Biochemist: The target is RelE, the toxin of a toxin-antitoxin module, from the Microgenomates group. Its sequence is: MASYLVRIPRSVEKHLNKIPLPVQNRLLTALDKLNQDPSLGFKLKGKLAKYHKYRVGDYRILYAFDTKTKTIEILAIEHRQGVYK

The starting antibody Fv, numbered sequentially along each chain, is: VH: QVQLQESGPGLVKPSETLSLTCTVSGGSISGFLILVGWIRQPPGKGLEWIGSILPGADIFYNPSLKSRVTISVDTSKNQFSLKMNSMTAADTAVYYCARERVHLNDDDDDDDSSTFEYWGQGTLVTVSS VL: QSALTQPPSVSGAPGQRVAISCTGSSANTLASNYVHWYQQLPRTAPKLLIYGSNKRPSGVPDRFSGSQSGTSASLVITGLQPEDEADYFCQSDEGDKPISVFGTGTKVTVL

Backbone model:
Amino acid sequence: MASYLVRIPRSVEKHLNKIPLPVQNRLLTALDKLNQDPSLGFKLKGKLAKYHKYRVGDYRILYAFDTKTKTIEILAIEHRQGVYK
Amino acid sequence: QVQLQESGPGLVKPSETLSLTCTVSGGSISGFLILVGWIRQPPGKGLEWIGSILPGADIFYNPSLKSRVTISVDTSKNQFSLKMNSMTAADTAVYYCARERVHLNDDDDDDDSSTFEYWGQGTLVTVSS
Amino acid sequence: QSALTQPPSVSGAPGQRVAISCTGSSANTLASNYVHWYQQLPRTAPKLLIYGSNKRPSGVPDRFSGSQSGTSASLVITGLQPEDEADYFCQSDEGDKPISVFGTGTKVTVL
């Protein structure tokens, strides 16, 4: 059963749609797992300490969640090397 | 390539508010795992972090400055700003804007960190007394 | 917030090795945090030199190396060259807080 509301910003959705379809499908499966249990990820440190990362191959789903509102906010879906240029 | 440039007045009167803007070219300030922020350096002295912002999410301030500092972002102009109230002679410094890179660990849960990878040239702000 | 402690200056002749220490205060021992290093040439902005305690960004010569031992970190410059004359700053987080802290700075002089 789904227990959390997953919110995906438009910019994240557009980035996801550009990822190769086999990887895209694995990322969508991972989002379904996080919907059931957002504690599956690992907590980040420092300025990102309220966020979690969940590994899917070479990609990371970055998110925060609130147990009281039962919501998950997706911050980014990014290749582990990151491309900012 | 990513470039940052500070702009704003170089002279501020005591008790007045400093207002600086950083313009970013060759890269985004609202991309994934990007923080932007401000660091200052009094003449002949060390670096002091002022604050950082994760656009659209959180703002972090140096606790010693928090009561008088505001950092804001205008993503449509690819700019971010610093406002610092109640300036004194002790606030005379070179002010740098910077973009942080978050380094995600490939295999280890406790290795994530961020660094100030891109810096502006800096702008000297003198508080007249 | 506490600055990280560095020696005010070190010096060496061309070709020599110099080392710069970075130690935490009583409130911040560095034990759980990576240490980063920045080079600041005269009248310029700082440049990232070492991150993750011992990793070099692209374009940084391998004569620069970093290390960390529990409570302190070190930057080593081998084969010292005249262009290495600069201020060097370490940087870390303050404990588990979302606060960046810089070291007091070290001036490297090439004799």
């Amino acid at each position: 059963m789904a227990s959390y509301l997953v919110r995906i910003p438009r910019s994240v959705e557009k980035h996801l749609n550009k990822i190769p379809l086999p990887v895209q499908n694995r990322l969508l499966t991972a989002l379904d797992k996080l919907n059931q249990d957002p504690s599956l990820g690992f907590k980040l440190k420092g300025k990102l300490a309220k966020y979690h990362k969940y590994r899917v191959g070479d990609y990371r789903i970055l998110y925060a969640f609130d147990t009281k509102t039962k919501t998950i906010e997706i911050l980014a879906i990014e290749h582990r090397q990151g491309v900012y240029k | 390539q990513v470039q940052l440039q500070e702009s704003g007045p170089g002279l501020v009167k005591p008790s007045e508010t400093l207002s600086l803007t950083c313009t970013v070219s060759g890269g985004s300030i609202s991309g994934f795992l990007i923080l932007v922020g401000w660091i200052r350096q009094p003449p002949g002295k060390g670096l002091e972090w002022i604050g950082s912002i994760l656009p659209g999410a959180d703002i972090f301030y140096n606790p010693s400055l928090k009561s008088r500092v505001t950092i804001s972002v205008d993503t449509s102009k690819n700019q971010f700003s610093l406002k610092m109230n109640s300036m004194t002679a002790a606030d005379t410094a070179v002010y740098y804007c910077a973009r942080e890179r978050v380094h995600l660990n490939d295999d280890d849960d406790d290795d994530d960190s961020s660094t100030f990878e891109y810096w502006g040239q800096g702008t000297l702000v003198t508080v007249s007394s | 917030q506490s600055a990280l402690t560095q020696p005010p200056s070190v010096s060496g002749a061309p070709g020599q090795r110099v080392a710069i220490s970075c130690t935490g205060s009583s409130a911040n021992t560095l034990a759980s945090n990576y240490v980063h290093w920045y080079q600041q040439l005269p009248r310029t902005a700082p440049k990232l030199l070492i991150y993750g305690s011992n990793k070099r960004p692209s374009g940084v010569p391998d004569r620069f190396s970093g290390s960390q031992s529990g409570t302190s970190a070190s930057l080593v410059i081998t084969g010292l060259q005249p262009e290495d004359e600069a201020d060097y700053f370490c940087q870390s987080d303050e404990g588990d807080k979302p606060i960046s802290v810089f070291g007091t700075g070290t001036k490297v002089t090439v004799l």

What is the site like?

Structural biologist: It spans strands and loops, mixing lysines and arginines with leucines and tyrosines. The structures and every verdict on binding come from computer predictions, not measurements.

Biochemist: The first mutant changes heavy-chain Phe32 to Ile, heavy-chain Leu104 to Asp and light-chain Ser32 to Asn. How does it fare?

Structural biologist: It is predicted to bind better and becomes the baseline. In CDR-H3, Leu104 lay against the target's Arg60 and Leu62, whereas Asp forms salt bridges with Lys53 and Arg60 and touches Tyr84. An acid plausibly suits those basic neighbors. In CDR-H1, Ile32 keeps the target's Ala76 and adds Leu75, while light-chain Asn32 grazes its Lys45. The credit can't be divided.

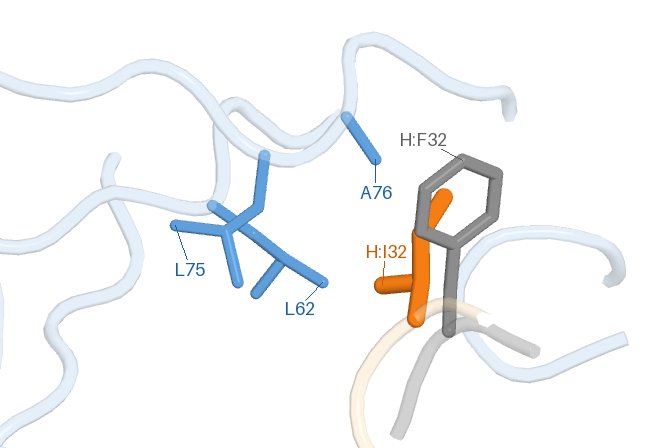
Heavy-chain Phe32 to Ile near Leu62, Leu75 and Ala76, with the old side chain gray, the new orange and target residues blue. Only one of the repeated predictions is pictured each time, with dashes for its possible hydrogen bonds; the text counts only contacts that most of the models share.

Biochemist: What about heavy-chain Ile59 to Lys, Val102 to Ser and Asp104 to Ile?

Structural biologist: That mutant scores below the baseline. Ile104 finds the target's Leu44 and Val83 but cannot form salt bridges, and Ser102 largely gives up valine's packing on its Leu48 and Tyr84. Either loss could matter. Position 59 makes no lasting contact before or after.

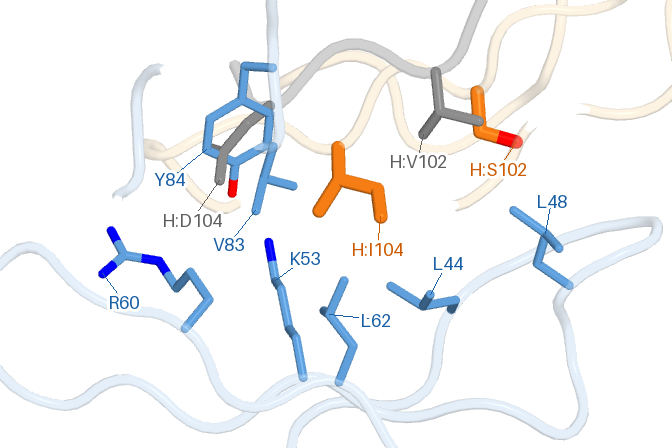
Heavy-chain Asp104 to Ile and Val102 to Ser, with target residues including Leu48, Lys53, Arg60 and Tyr84.

Biochemist: And heavy-chain Ala57 to Arg, in CDR-H2?

Structural biologist: The substitution is predicted to strengthen binding and is carried forward. Alanine hardly reached the target's Tyr51. Arginine lies along Tyr51 and Leu75 and forms a salt bridge with Glu73. Its long stem and charged tip seem to suit a hydrophobic patch bordered by an acid.

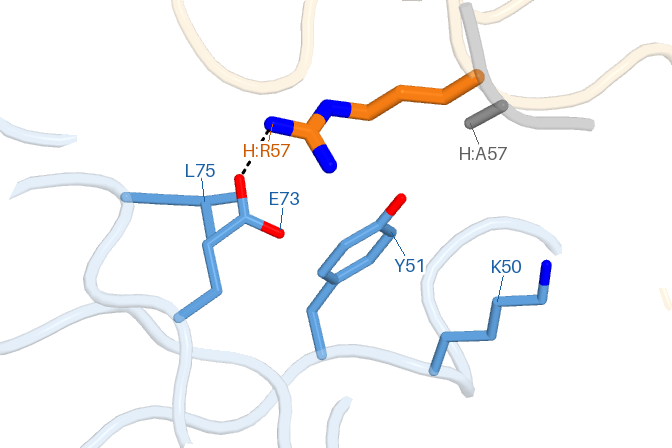
Heavy-chain Ala57 to Arg, with the target's Lys50, Tyr51, Glu73 and Leu75.

Biochemist: What does heavy-chain Asp109 to Gly do?

Structural biologist: It comes out ahead in the prediction and joins the baseline. The aspartate touched the target's Phe42 and Lys53, while glycine has no steady partner. Heavy-chain Asp106 now pairs with Lys53, and Asp107 takes over its bridge to Arg80. Perhaps a more flexible CDR-H3 positions its other acids better.

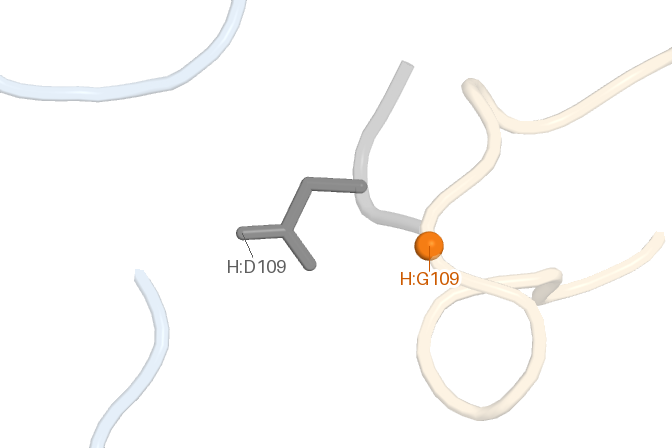
Heavy-chain Asp109 to Gly, with no target residue close enough to draw.

Biochemist: Suppose we combine heavy-chain Leu35 to Arg, Ser52 to Glu and Arg57 to Tyr.

Structural biologist: The mutant is predicted to bind far worse. Glu52 forms a salt bridge with the target's Lys47, where serine only packed. But Arg35 trades leucine's packing on Lys47 and Leu48 for a backbone hydrogen bond, and Tyr57 loses the Glu73 bridge and scarcely meets Leu75. The new polar contacts apparently don't compensate.

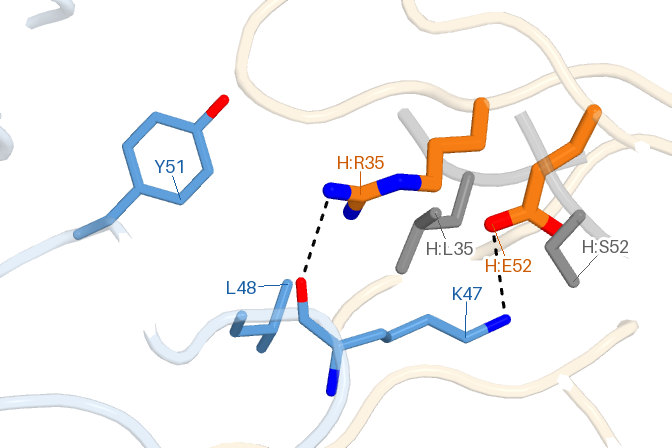
Heavy-chain Leu35 to Arg and Ser52 to Glu, with the target's Lys47, Leu48 and Tyr51.

Biochemist: How about heavy-chain Asp111 to Pro?

Structural biologist: It is predicted to be tolerated, with no clear gain, so the baseline stays. Proline still rests against the target's Lys45 but loses aspartate's salt bridge to it, suggesting that this charge pair is dispensable.

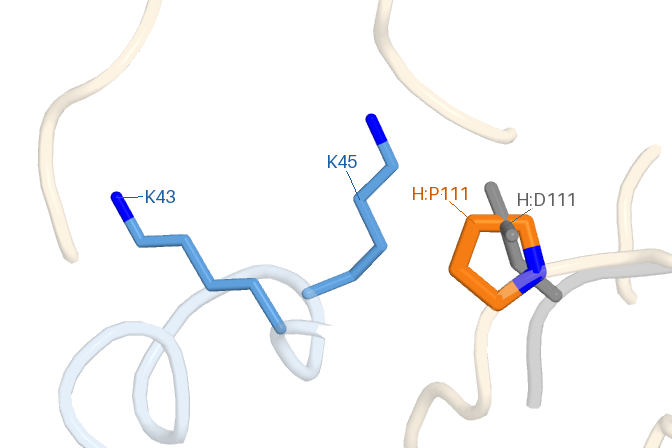
Heavy-chain Asp111 to Pro, with the target's Lys43 and Lys45.

Biochemist: And light-chain Pro98 to Asp, in CDR-L3?

Structural biologist: It scores about level with the baseline and isn't kept. Proline packed against the target's Lys47, which aspartate only brushes despite its opposite charge. Light-chain Asp93 picks up a salt bridge to that lysine, possibly offsetting the lost packing.

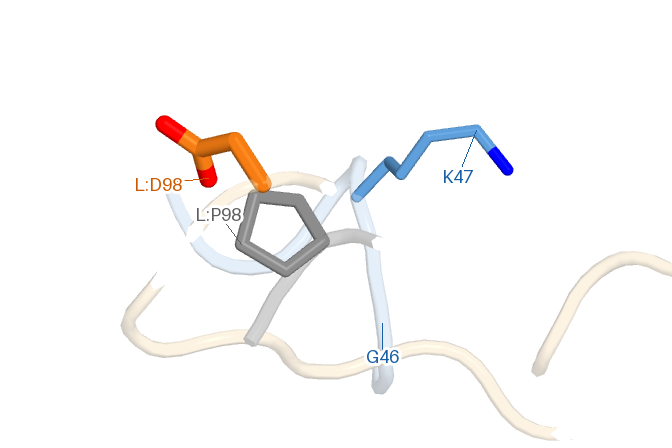
Light-chain Pro98 to Asp, with the target's Gly46 and Lys47.

Biochemist: What happens with heavy-chain Leu33 to Asn, heavy-chain Phe116 to Ile and light-chain Tyr34 to His?

Structural biologist: Together they are predicted to be very damaging. Leu33 nestled among the target's Leu48, Tyr51, Leu62 and Leu75, a hydrophobic patch that polar asparagine mostly abandons. The binder shifts, and heavy-chain Arg57 loses Glu73. The other replaced residues barely met the target, so I suspect position 33, though it isn't isolated here.

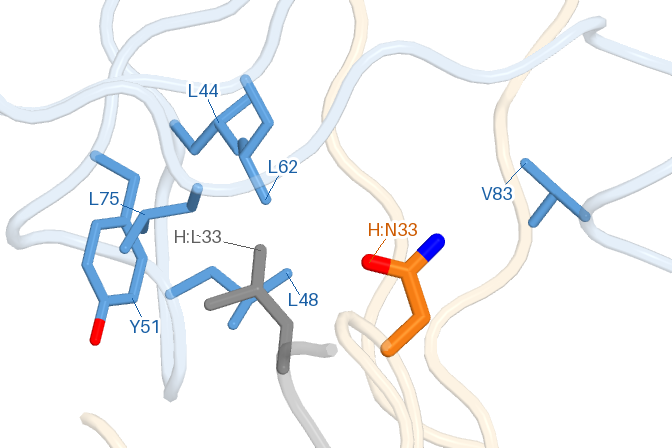
Heavy-chain Leu33 to Asn, with target residues including Leu48, Tyr51, Leu62 and Leu75.

Biochemist: What of heavy-chain Glu100 to Asp?

Structural biologist: That is predicted to weaken binding. Glutamate forms a salt bridge with the target's Lys47, while aspartate makes no stable contact. The charge is the same, so the side chain is probably just too short.

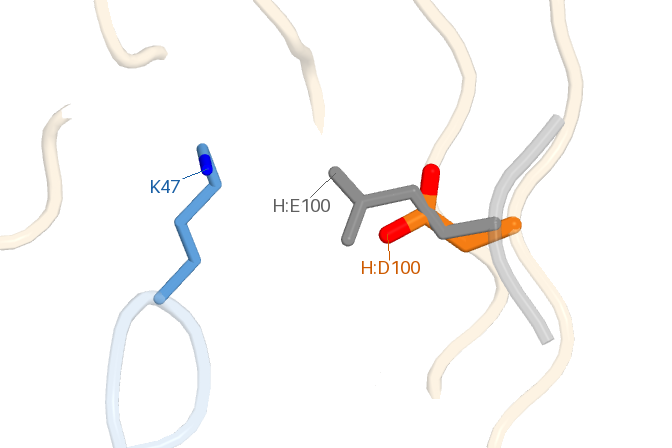
Heavy-chain Glu100 to Asp, with the target's Lys47.

Biochemist: Take heavy-chain Ile32 to Met, heavy-chain Leu54 to Trp and light-chain Asn32 to Trp.

Structural biologist: That combination falls far behind in the prediction. Met32 reaches beyond the target's Ala76 to Arg60, Leu62, Glu78 and Val83, and Trp54 adds Leu62 to its contacts. However, heavy-chain Leu33 loses Tyr51, Leu62 and Leu75, and light-chain Trp32 drops the hydrogen bond asparagine makes to the Lys45 backbone in the baseline. The added bulk may displace better packing.

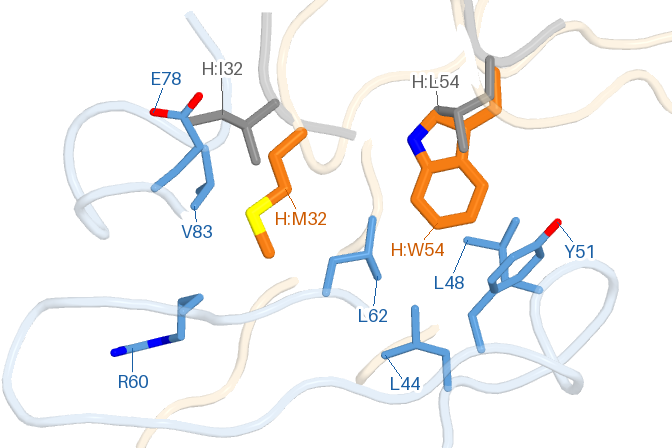
Heavy-chain Ile32 to Met and Leu54 to Trp, with target residues including Leu48, Tyr51, Leu62 and Val83.

Biochemist: And light-chain Ser100 to Arg?

Structural biologist: It scores far below the baseline. Serine hydrogen-bonds to the target's Lys47. Arginine loses that bond and brings its own positive charge close to the lysine, so repulsion and crowding are likely causes.

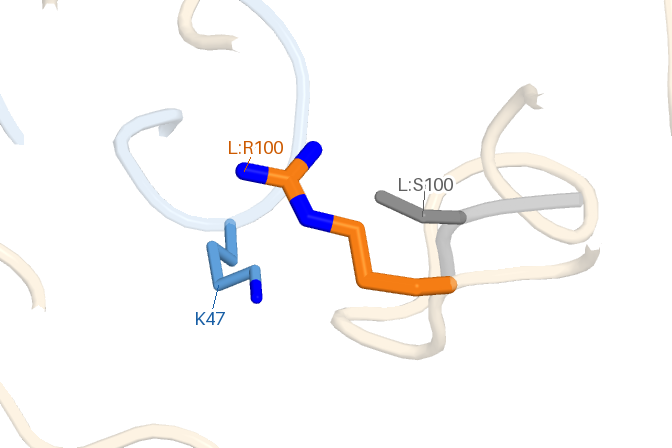
Light-chain Ser100 to Arg, with the target's Lys47.

Biochemist: How does heavy-chain Leu35 to Trp turn out?

Structural biologist: Predicted binding is much weaker. Tryptophan touches the target's Lys47 and Leu48 just as leucine did, but heavy-chain Trp49 loses Lys47 and heavy-chain Leu54 loses Leu48. The large ring seems to push its neighbors off their partners.

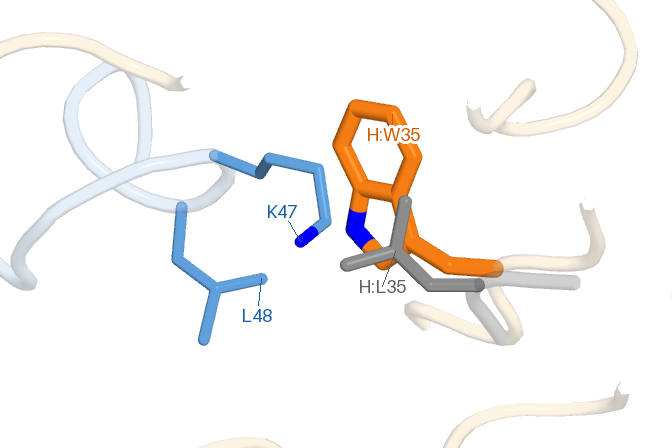
Heavy-chain Leu35 to Trp, with the target's Lys47 and Leu48.

Biochemist: What about heavy-chain Leu54 to Phe, Arg57 to Glu and Val102 to Ser?

Structural biologist: This mutant is predicted to bind much worse. Glu57 bonds to the target's Lys50 and Tyr51 but gives up Glu73 and Leu75. Ser102 only skims Tyr84, where valine packed. Phe54 keeps leucine's partners, yet heavy-chain Leu33 loses Tyr51 and Leu75. Weaker coverage of the hydrophobic patch may be responsible, but no single substitution can be blamed.

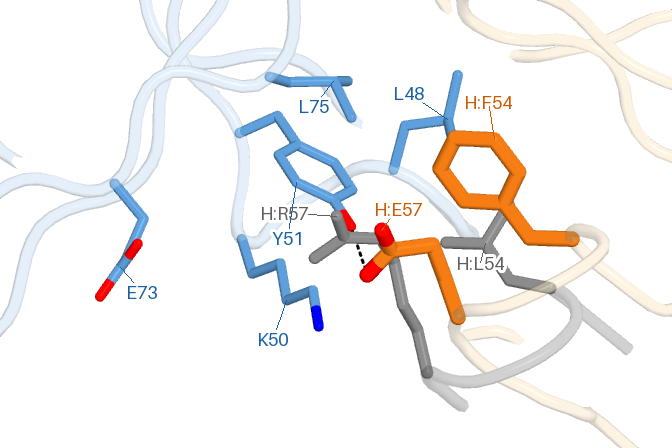
Heavy-chain Arg57 to Glu and Leu54 to Phe, with the target's Leu48, Lys50, Tyr51, Glu73 and Leu75.

Biochemist: Consider heavy-chain Phe60 to Asp, Glu100 to Lys and His103 to Ile.

Structural biologist: They are predicted to be severely damaging, and the binder can't be placed reliably, so the new contacts are unknown. Previously, Phe60 lay against the target's Lys47, Glu100 paired with it, and His103 grazed Tyr84. Removing the ring and reversing the charge could dismantle the pocket around that lysine.

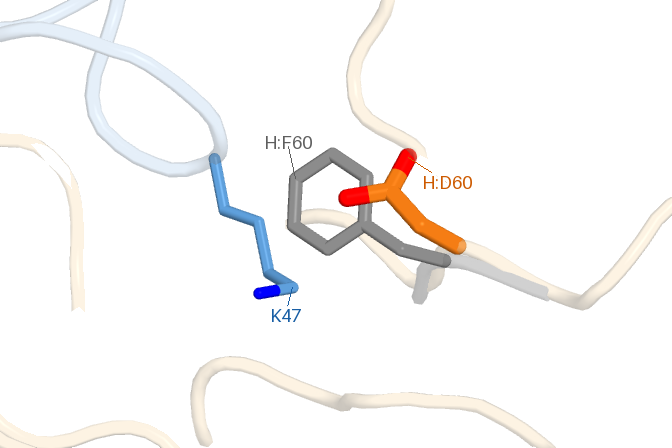
Heavy-chain Phe60 to Asp, laid onto the baseline's pose, with the target's Lys47.

Biochemist: And heavy-chain Leu33 to Pro?

Structural biologist: It comes out behind in the prediction. Proline keeps the target's Leu48 and Leu62 but loses Tyr51 and Leu75. Being nonpolar is apparently not enough, and leucine's reach across the patch seems to count.

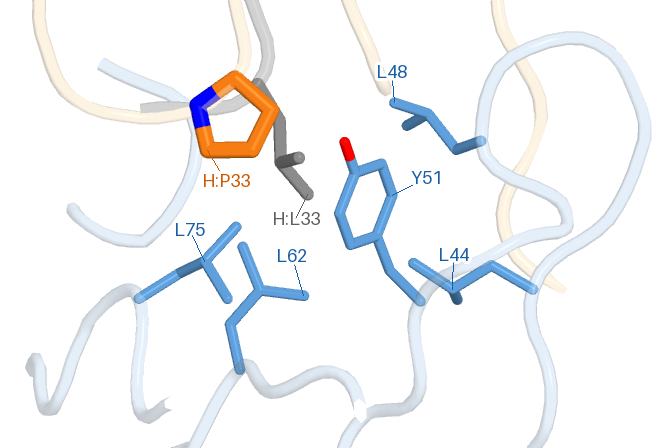
Heavy-chain Leu33 to Pro, with the target's Leu44, Leu48, Tyr51, Leu62 and Leu75.

Biochemist: What is the effect of heavy-chain Asp104 to Tyr?

Structural biologist: It is predicted to weaken binding greatly. In the current baseline, aspartate bridges the target's Arg60 and Arg80. Tyrosine merely leans on Arg60 and Leu62, and the binder moves, costing heavy-chain Asp106 its bridge to Lys53. Alongside the leucine and isoleucine seen here earlier, this suggests a small acid fits best.

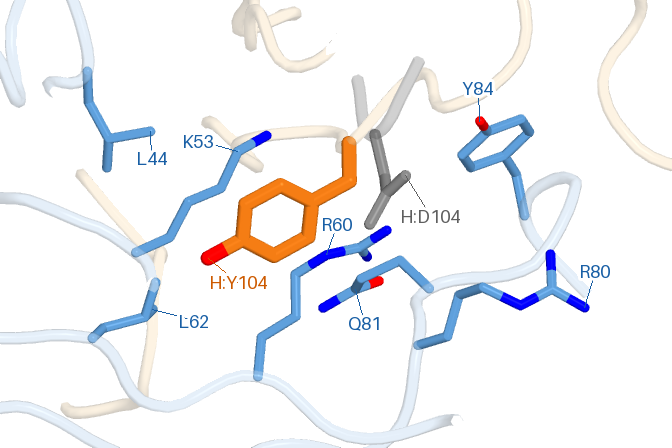
Heavy-chain Asp104 to Tyr, with target residues including Lys53, Arg60, Leu62 and Arg80.

Biochemist: How about heavy-chain Leu35 to Ile, Ser52 to Gly and Val102 to Phe?

Structural biologist: The mutant scores far below the baseline. Ile35 keeps leucine's partners, Gly52 loses the target's Lys47, and Phe102 extends from Tyr84 to Leu44 and Leu48. Meanwhile heavy-chain Arg57 comes away from Glu73 and Leu75. The altered shapes may disturb the fit, though the contacts don't single out a cause.

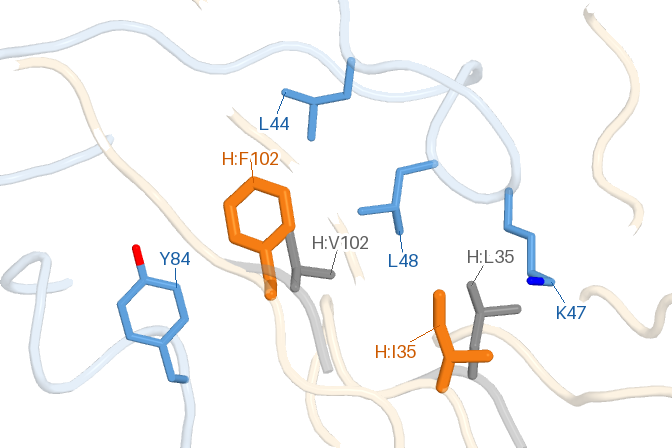
Heavy-chain Val102 to Phe and Leu35 to Ile, with the target's Leu44, Lys47, Leu48 and Tyr84.

Biochemist: And light-chain Pro98 to Asn?

Structural biologist: Predicted binding is essentially unchanged, and the baseline stands. Like aspartate, asparagine barely reaches the target's Lys47, so proline's packing there appears to contribute little.

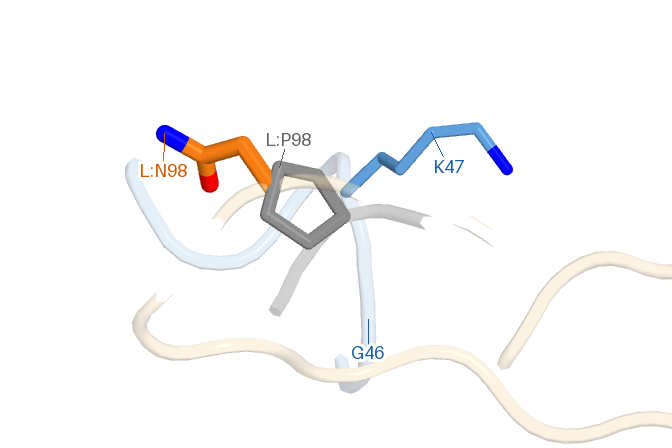
Light-chain Pro98 to Asn, with the target's Gly46 and Lys47.

Biochemist: Which design is best overall?

Structural biologist: The one carrying heavy-chain Phe32 to Ile, Ala57 to Arg, Leu104 to Asp and Asp109 to Gly, plus light-chain Ser32 to Asn. It is predicted to bind far better than the start, with a confidently modelled interface. Its sequence is: VH: QVQLQESGPGLVKPSETLSLTCTVSGGSISGILILVGWIRQPPGKGLEWIGSILPGRDIFYNPSLKSRVTISVDTSKNQFSLKMNSMTAADTAVYYCARERVHDNDDDGDDDSSTFEYWGQGTLVTVSS VL: QSALTQPPSVSGAPGQRVAISCTGSSANTLANNYVHWYQQLPRTAPKLLIYGSNKRPSGVPDRFSGSQSGTSASLVITGLQPEDEADYFCQSDEGDKPISVFGTGTKVTVL

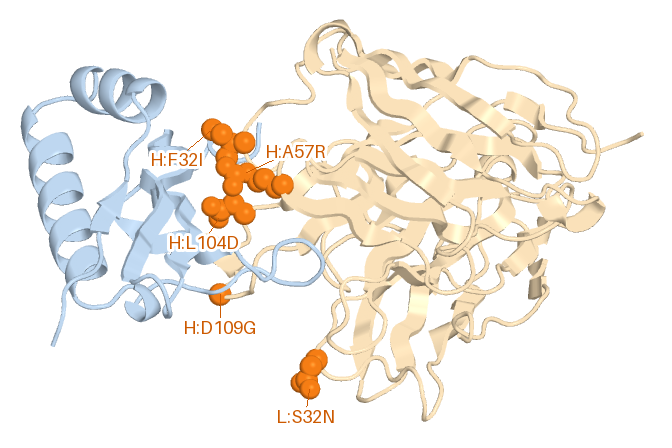
The final complex, with the target pale blue, the binder pale orange and side chains that differ from the start as orange spheres.

Biochemist: So what does this target want from a binder?

Structural biologist: The predictions favor a close-fitting pocket for the target's Lys47, with a long acid at heavy-chain Glu100, a small hydrogen-bonding residue at light-chain Ser100, and packing from heavy-chain Leu35, Trp49 and Phe60. On the target's patch of Leu48, Tyr51, Leu62 and Leu75, they favor medium aliphatic side chains, notably heavy-chain Leu33, with heavy-chain Arg57 reaching Glu73 at the edge. Its Lys53, Arg60 and Arg80 suit CDR-H3 acids, with the clearest evidence for Asp104, and glycine is preferred at heavy-chain position 109. Heavy-chain 111 and light-chain 98 tolerate the changes tried.

They disfavor positive charge or extra bulk around the target's Lys47, shorter side chains at heavy-chain 33 and 100, and hydrophobic replacements for heavy-chain Asp104. New contacts are no sign of better predicted binding when they displace the existing fit.